The binder, an antibody Fv, covers a highly charged surface of a TRAM domain-containing protein from Halobacteria. Strands lined with arginines and glutamates form most of the site, and loops add two histidines and further arginines.

Target sequence: MTLTRSDVERGDRVVVSFADDDEEEYAGEVTGLAEHRIRIEPDASVVTRIRVGVDDAGQPAGARVETHHRELTREVADLEFEG

Starting Fv: VH: EVKLHQSGAELVNPGASVKISCKAPGYTLTDNYIEWVKQRPGHGLEWIGEIYTGNGKTNYNEKFKDKATFTADTSSNTAYMQLSSLTSDDSAVYYCAKLSVTYWGQGTTVTVSS VL: DIELTQSPSSMYASLGERVTITCKASQDEDWDINWFQQKPGKSPKTLIYHVSKLHDGVPSRFSGSGSGQDYSLIISSLEFEDMGIYYCLQTEDLPWTFGGGTKLELK

This is the structural model for those sequences.
Amino acid sequence: MTLTRSDVERGDRVVVSFADDDEEEYAGEVTGLAEHRIRIEPDASVVTRIRVGVDDAGQPAGARVETHHRELTREVADLEFEG
Amino acid sequence: EVKLHQSGAELVNPGASVKISCKAPGYTLTDNYIEWVKQRPGHGLEWIGEIYTGNGKTNYNEKFKDKATFTADTSSNTAYMQLSSLTSDDSAVYYCAKLSVTYWGQGTTVTVSS
Amino acid sequence: DIELTQSPSSMYASLGERVTITCKASQDEDWDINWFQQKPGKSPKTLIYHVSKLHDGVPSRFSGSGSGQDYSLIISSLEFEDMGIYYCLQTEDLPWTFGGGTKLELK
Repeated sequence: MTLTRSDVERGDRVVVSFADDDEEEYAGEVTGLAEHRIRIEPDASVVTRIRVGVDDAGQPAGARVETHHRELTREVADLEFEG
Repeated sequence: EVKLHQSGAELVNPGASVKISCKAPGYTLTDNYIEWVKQRPGHGLEWIGEIYTGNGKTNYNEKFKDKATFTADTSSNTAYMQLSSLTSDDSAVYYCAKLSVTYWGQGTTVTVSS
Repeated sequence: DIELTQSPSSMYASLGERVTITCKASQDEDWDINWFQQKPGKSPKTLIYHVSKLHDGVPSRFSGSGSGQDYSLIISSLEFEDMGIYYCLQTEDLPWTFGGGTKLELK
């Protein structure tokens, strides 16, 4: 069951997975929150930030995934607490 | 030194259109966001909008949605902004940028003759 | 749209002085604040991104901090090359918005 915007707080450890590759996921820390966005700093060095967009119901939708040289849009498959 | 290279200065007549290019050699434009920014003295900096080159989806600042049109050509690693129905208010320096406005092009000066 | 209010709008400072420039957001959230410098006739140069992260090649005398509505750029010891205009920028909610700028001049 995917987490919603209201389920998370800054400092939470989370795991994000993507609809376009069900084997790819990133663990990280929630470093910022806004009404329609959850900002995650992932542990991976090549991915520097993940900004998960949320709809009016707080459900994760698209994410902007930032590397040192690119920023991609990916569809979120799941957001869950690490562990 | 700047990784984004923009087309040169433009002097244009009112009512005309202009198309500014932004080339990203050394970066793959495919699956990337390109941001566009306007700078005028006395009006500061304004975000015009962005294009995601992976699927061509655009997000326009509402203020500019009837002024600017973004396109991209991934085969040439070039993004474009067209400005239409030019007026003196459109005279400005225009920048492209990437990574949520962390890497900037050198700017393109557009001057609309009066 | 989120407004960013920079203070001061301009200032004079001496070489070696600690300089603090502030950026106040119109709403109390976790803003992704970036700082950049622009010299006359030049394109902007990013100094700080993600509130506090130093961009590549930027001297360590620059730092950023903040949360909620209040964010700061600090130059620990001013150098001659630091003259210019400094802007904050939020990249959290569309549309992206800029502060009005702070002109830094040598005393």

All structures and outcomes here come from a structural model, so the effects are plausible predictions that have not been checked by experiment. Numbering runs sequentially along each chain, without an antibody numbering scheme. Binder residues are labelled heavy or light; unlabelled residues belong to the target.

At the start, the heavy chain lies mainly over R64 and the stretch from H69 to T73. The light chain meets R10, R37, R39, R49 and R51, largely through acidic side chains.

## Mutant 1: four heavy-chain positions

The edits are heavy Y27→L/Y33→I/E35→Q/Y103→R. Heavy Y33 rests against R64 and E71 and hydrogen-bonds to T73, heavy E35 forms a salt bridge with R64, and the other two tyrosines graze H69 and H68.

The mutant is predicted to bind more weakly than the starting design. The model cannot place it reliably. Losing a ring and a charge beside R64 may matter, but the four edits cannot be separated.

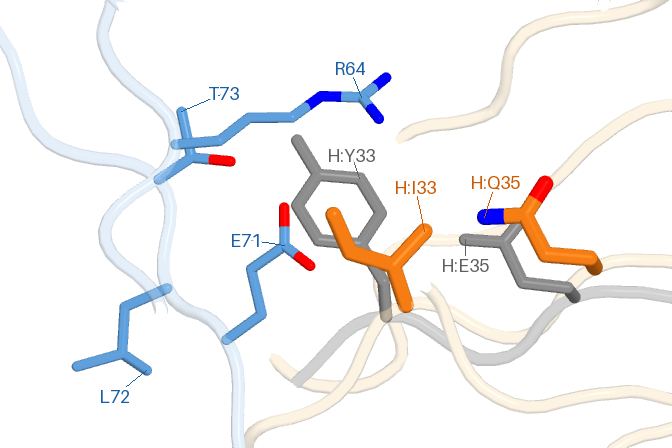
Heavy Y33→I/E35→Q near R64, E71, L72 and T73, with old side chains in gray, new ones in orange and target residues in blue. These views use one predicted model apiece and draw its polar contacts as dashes; only those that persist from model to model count as bonds in the text.

## Mutant 2: heavy 33 and light 29

Heavy Y33→F/light E29→I removes the hydroxyl from the ring near T73 and replaces a glutamate that lies against A34.

This pair comes out far behind in the prediction. Its position on the target is uncertain, so no contacts show which edit is responsible.

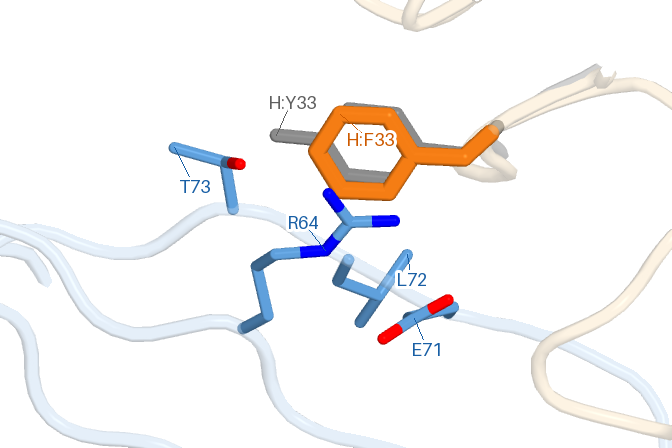
Heavy Y33→F, laid onto the earlier design's pose, with R64, E71, L72 and T73.

## Mutant 3: lysine at heavy 33

Heavy Y33→K puts a flexible, positive side chain where the ring meets R64, E71 and T73.

Weaker binding is predicted, again without a dependable pose. Lysine could pair with E71, but it probably packs less well than a ring and may be repelled by R64.

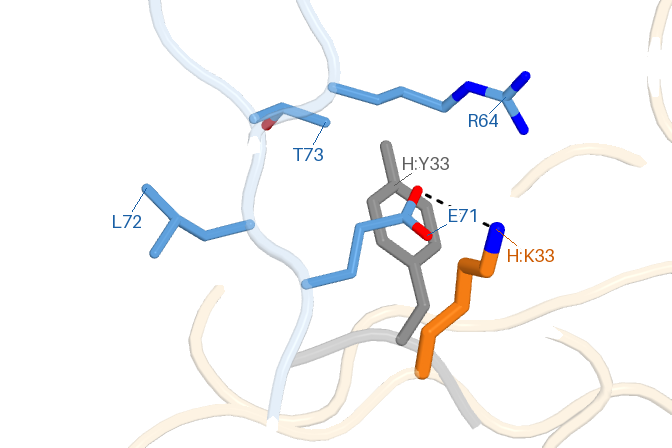
Heavy Y33→K beside R64, E71, L72 and T73.

## Mutant 4: histidine at heavy 33

Heavy Y33→H offers the same three target residues a smaller ring containing nitrogen.

The mutant is predicted to bind more tightly and becomes the best design so far. The histidine packs against and hydrogen-bonds to R64, E71 and T73, although heavy Y52 and heavy K98 each lose a bond to the target backbone. A compact ring seems to fit this spot well.

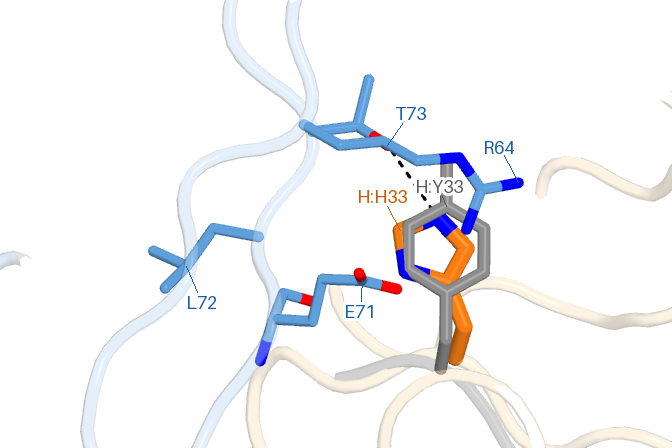
Heavy Y33→H among R64, E71, L72 and T73.

## Mutant 5: tryptophan at light 30

Light D30→W replaces an aspartate that forms a salt bridge with R10, touches G32 and hydrogen-bonds to L33 and R39.

It comes out behind the best design so far in the prediction. The tryptophan lies against R10 and keeps its backbone bond to R39, but this apparently does not repay the lost salt bridge and L33 bonds in this design.

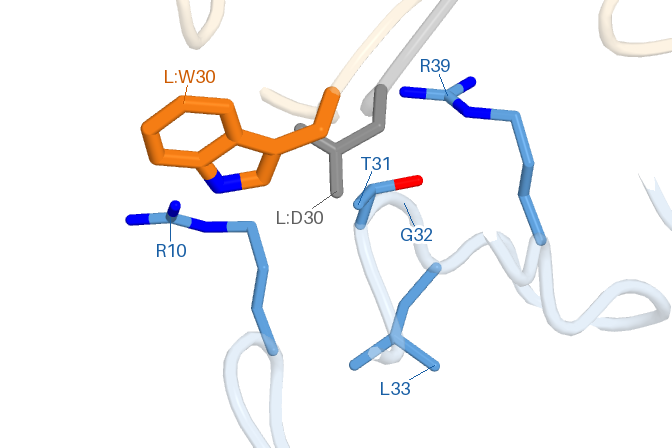
Light D30→W with R10, T31, G32, L33 and R39.

## Mutant 6: edits in three loops

The edits are heavy E50→S/Y52→D/L99→M/light D93→S. Heavy E50 pairs with R64, and heavy Y52 covers L72 and T73. Heavy L99 now has no stable contact, while light D93 only brushes A34 and R37.

Predicted binding is much weaker, and the model settles on no clear arrangement. The lost salt bridge and aromatic packing are plausible causes, though neither is isolated.

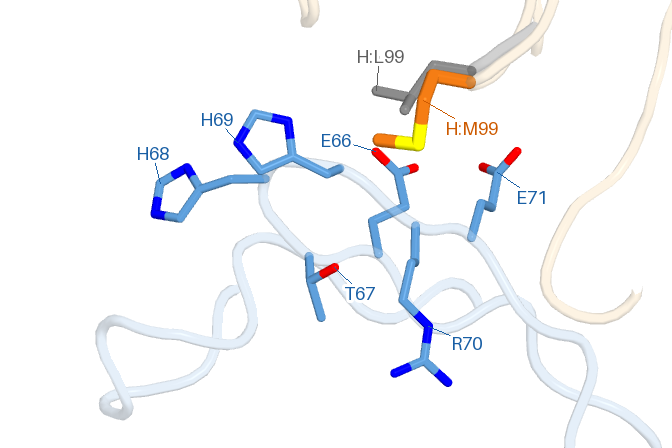
Heavy L99→M beside the target stretch from E66 to E71.

## Mutant 7: heavy 99 and three light-chain positions

This mutant carries heavy L99→I/light D30→W/T91→N/W96→Y. Heavy L99 makes no lasting contact, and light D30 engages R10, G32, L33 and R39. Light T91 bonds to R51 through its backbone, and light W96 leans on R64.

The combination comes out ahead in the prediction, and all four edits are carried forward. Heavy I99 packs against E66, H69 and R70. Light N91 adds hydrogen bonds to R49, and light Y96 bonds to R51 and R64. Light W30 makes the same contacts as in mutant 5, where it was unfavorable alone, so the gain probably comes from among the other three edits.

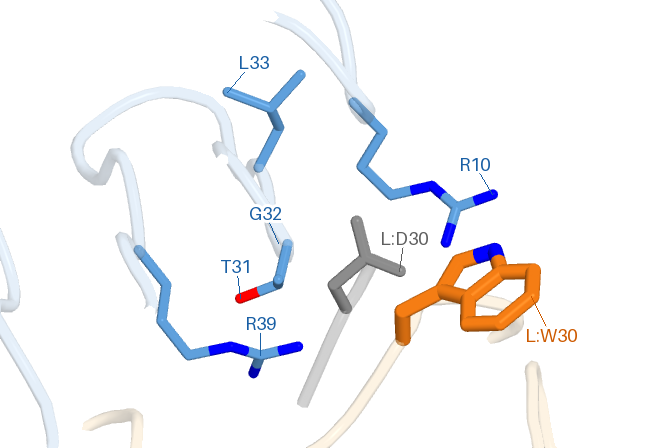
Light D30→W near R10, T31, G32, L33 and R39.

## Mutant 8: glutamine at heavy 50

Heavy E50→Q keeps the shape of the side chain that pairs with R64 but removes its charge.

The mutant is predicted to bind far more weakly. Glutamine still hydrogen-bonds to R64, which suggests that the negative charge itself is what counts here.

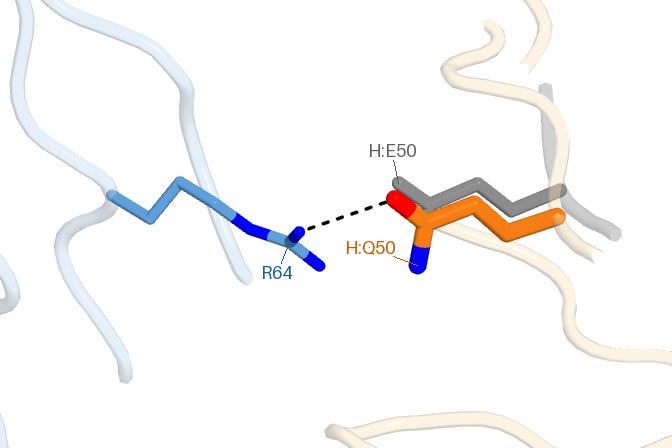
Heavy E50→Q facing R64.

## Mutant 9: leucines at heavy 35 and 99

Heavy E35→L/I99→L replaces a glutamate close to the like-charged E71, along with the isoleucine that meets E66, H69 and R70.

In the prediction it falls far behind. Neither leucine holds a contact, and heavy S100 loses its bonds to R49 and E71. Any relief from charge repulsion seems to be outweighed by the loosened interface.

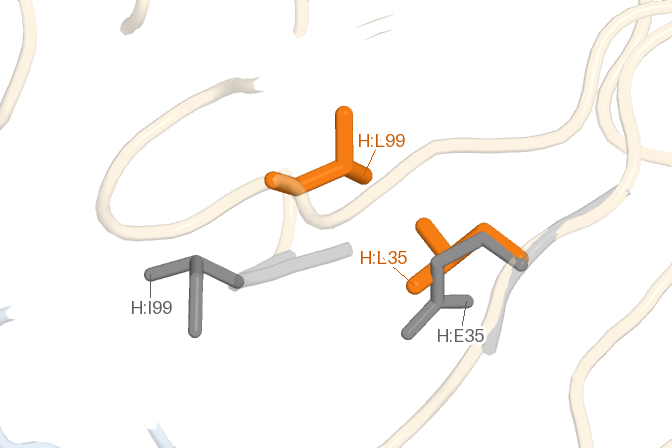
Heavy E35→L/I99→L, with the old binder laid onto the new pose and no target residue close enough to draw.

## Mutant 10: heavy 103 and light 30

Heavy Y103→L/light W30→G changes a tyrosine bonded to the backbone of H68 and the tryptophan resting on R10.

The pair is predicted to bind more weakly. Both side-chain contacts disappear, and heavy I99 no longer packs against E66 or H69, although its neighbors take up some of that packing. Either edit could account for the decline.

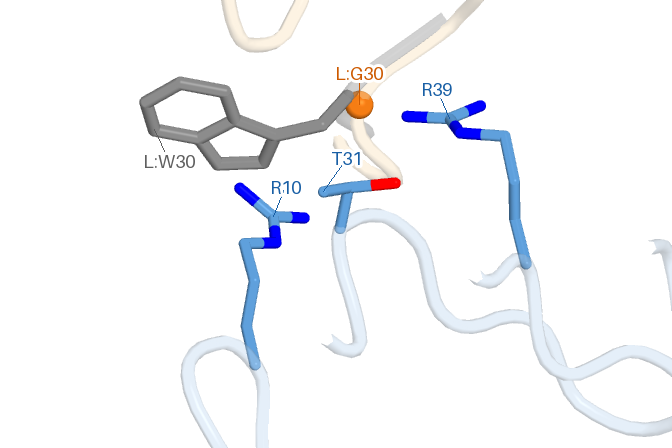
Light W30→G near R10, T31 and R39.

## Mutant 11: heavy 33 and 101

The edits are heavy H33→F/V101→L. The histidine packs against R64 and E71 and hydrogen-bonds to E71 and T73, while the valine has no regular partner.

Tighter binding is predicted, making this the best design so far. The phenylalanine gives up those hydrogen bonds but covers L72 as well as R64 and E71, and heavy E35 regains its salt bridge with R64. Heavy L101 makes no stable contact, though an indirect effect is possible. Phenylalanine also appeared in mutant 2, so its value may depend on the accompanying residues.

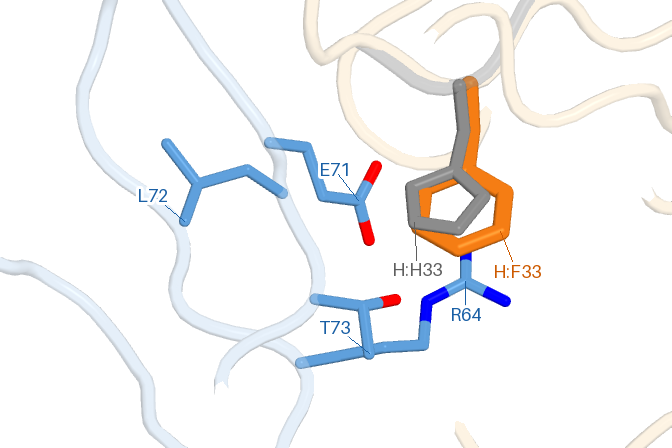
Heavy H33→F with R64, E71, L72 and T73.

## Mutant 12: four light-chain positions

The edits are light E29→V/W30→D/W31→D/D93→F. Light E29 and light D93 both form salt bridges with R37, light W30 rests on R10, and light W31 skims R37 and R39.

This mutant comes out well behind in the prediction, by a large margin. Light D30 restores the salt bridge with R10, but light V29 loses contact and light F93 only packs against R37. Taking two charged partners from that arginine is a likely cost.

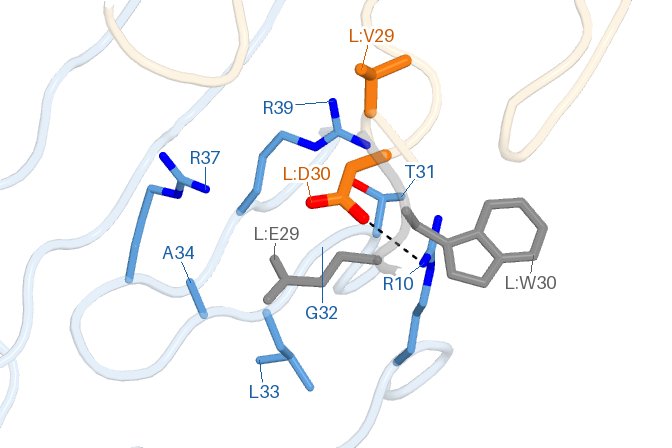
Light E29→V/W30→D with R10, T31 to A34, R37 and R39.

## Mutant 13: aspartate at heavy 100

Heavy S100→D adds a charge to a position that hydrogen-bonds to R49, R51 and E71.

The model predicts much weaker binding. The aspartate forms salt bridges with both arginines, but it also sits close to E66 and E71. Repulsion there probably outweighs the attraction, whereas neutral serine can bond to partners of either charge.

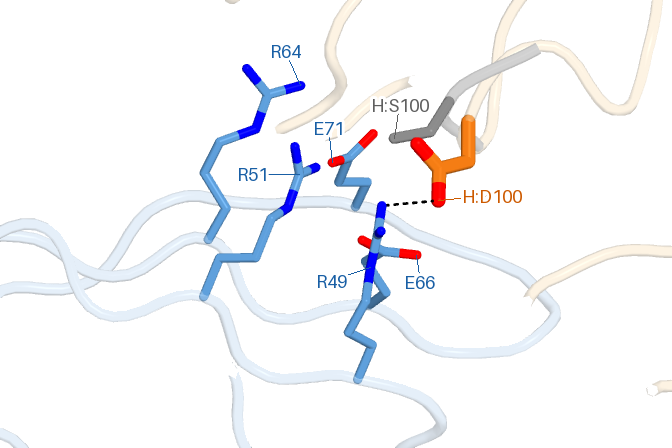
Heavy S100→D among R49, R51, R64, E66 and E71.

## Mutant 14: arginine at light 49

Light Y49→R alters a framework residue that just reaches H68.

Predicted binding is about the same, and the edit is not kept. The arginine only grazes T48, E66 and H68, apparently too lightly to matter.

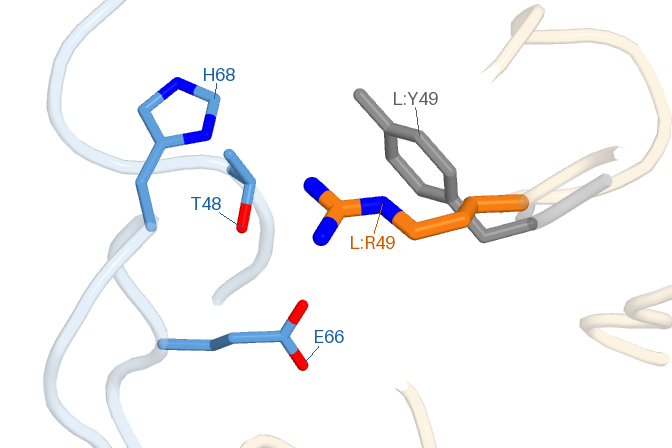
Light Y49→R near T48, E66 and H68.

## Mutant 15: serine at heavy 33

Heavy F33→S removes the ring lying across R64, E71 and L72.

The mutant is predicted to bind far more weakly. Serine hydrogen-bonds to E71, and heavy Y52 picks up contacts with R64 and E71, but heavy E35 loses its salt bridge. Hydrogen bonding alone seems unable to replace the packing of a ring.

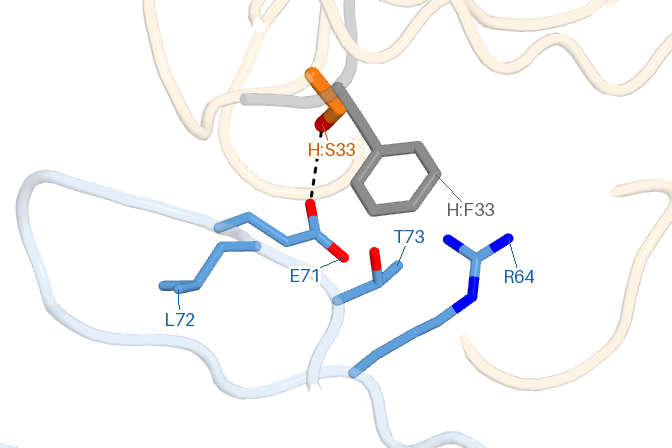
Heavy F33→S beside R64, E71, L72 and T73.

## Mutant 16: both CDR3 loops

The edits are heavy I99→S/Y103→H/light N91→W/E92→D. Heavy I99 packs against E66, H69 and R70, and heavy Y103 bonds to H68. Light N91 bonds to R49 and R51, while light E92 pairs with R37 and R39.

The prediction puts it far behind. Light D92 keeps its salt bridges, but light W91 trades a side-chain bond to R49 for packing. Heavy S99 swaps packing for a bond to the E71 backbone, heavy H103 loses contact, and heavy S100 releases both its arginines. The damage may be spread over several edits.

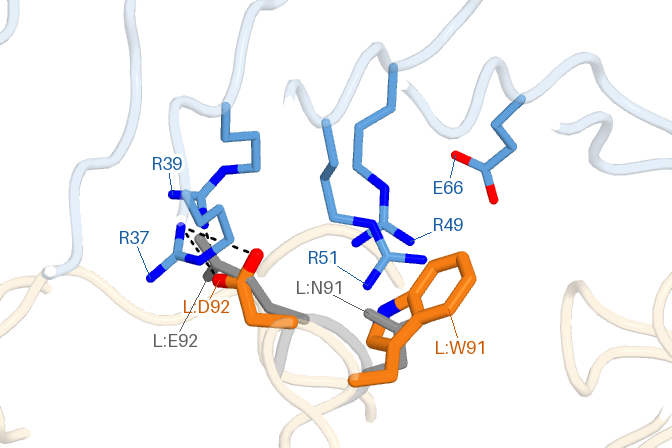
Light N91→W/E92→D with R37, R39, R49, R51 and E66.

## Mutant 17: serine at heavy 30

Heavy T30→S trims a methyl group from a residue in slight contact with R70.

The prediction is essentially unchanged, and the edit is not retained. Serine makes no stable contact, consistent with a position at the edge of the interface.

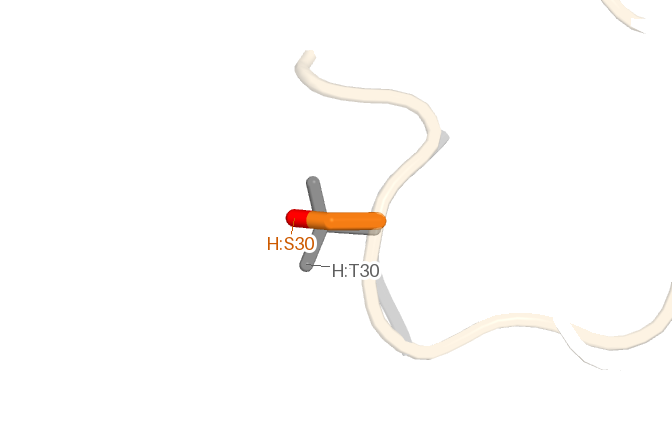
Heavy T30→S, with no target residue close enough to draw.

## The final design and the target's preferences

The best design overall is mutant 11, which carries heavy Y33→F/L99→I/V101→L/light D30→W/T91→N/W96→Y relative to the start. It is predicted to bind far more tightly than the starting Fv, and the model is confident of its interface.

Final Fv: VH: EVKLHQSGAELVNPGASVKISCKAPGYTLTDNFIEWVKQRPGHGLEWIGEIYTGNGKTNYNEKFKDKATFTADTSSNTAYMQLSSLTSDDSAVYYCAKISLTYWGQGTTVTVSS VL: DIELTQSPSSMYASLGERVTITCKASQDEWWDINWFQQKPGKSPKTLIYHVSKLHDGVPSRFSGSGSGQDYSLIISSLEFEDMGIYYCLQNEDLPYTFGGGTKLELK

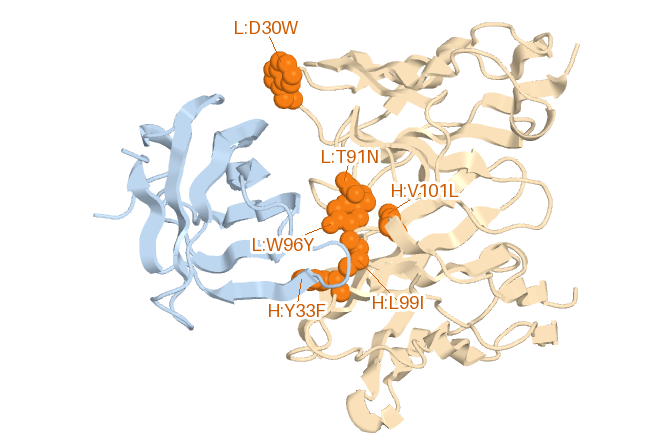
The final complex, with the target in pale blue, the binder in pale orange and side chains that differ from the start as orange spheres.

The predictions favor a negative charge at heavy 50 facing R64, a compact ring at heavy 33 over R64 and E71, and a small, neutral hydrogen-bonding residue at heavy 100. Single edits support each of these.

Evidence from combined edits is less direct. It favors isoleucine at heavy 99, glutamate at heavy 35, tyrosines at heavy 52 and 103, and asparagine and tyrosine at light 91 and 96 to bond with the central arginines. Acids at light 29, 92 and 93 suit R37 and R39. Tryptophan at light 30 is present in the final design but has no demonstrated benefit of its own.

The changes to avoid, according to the predictions, are neutralizing the acids facing R64 or R37, replacing the heavy 33 ring with a small or positively charged side chain, and adding an acid where the target's arginines lie beside its glutamates.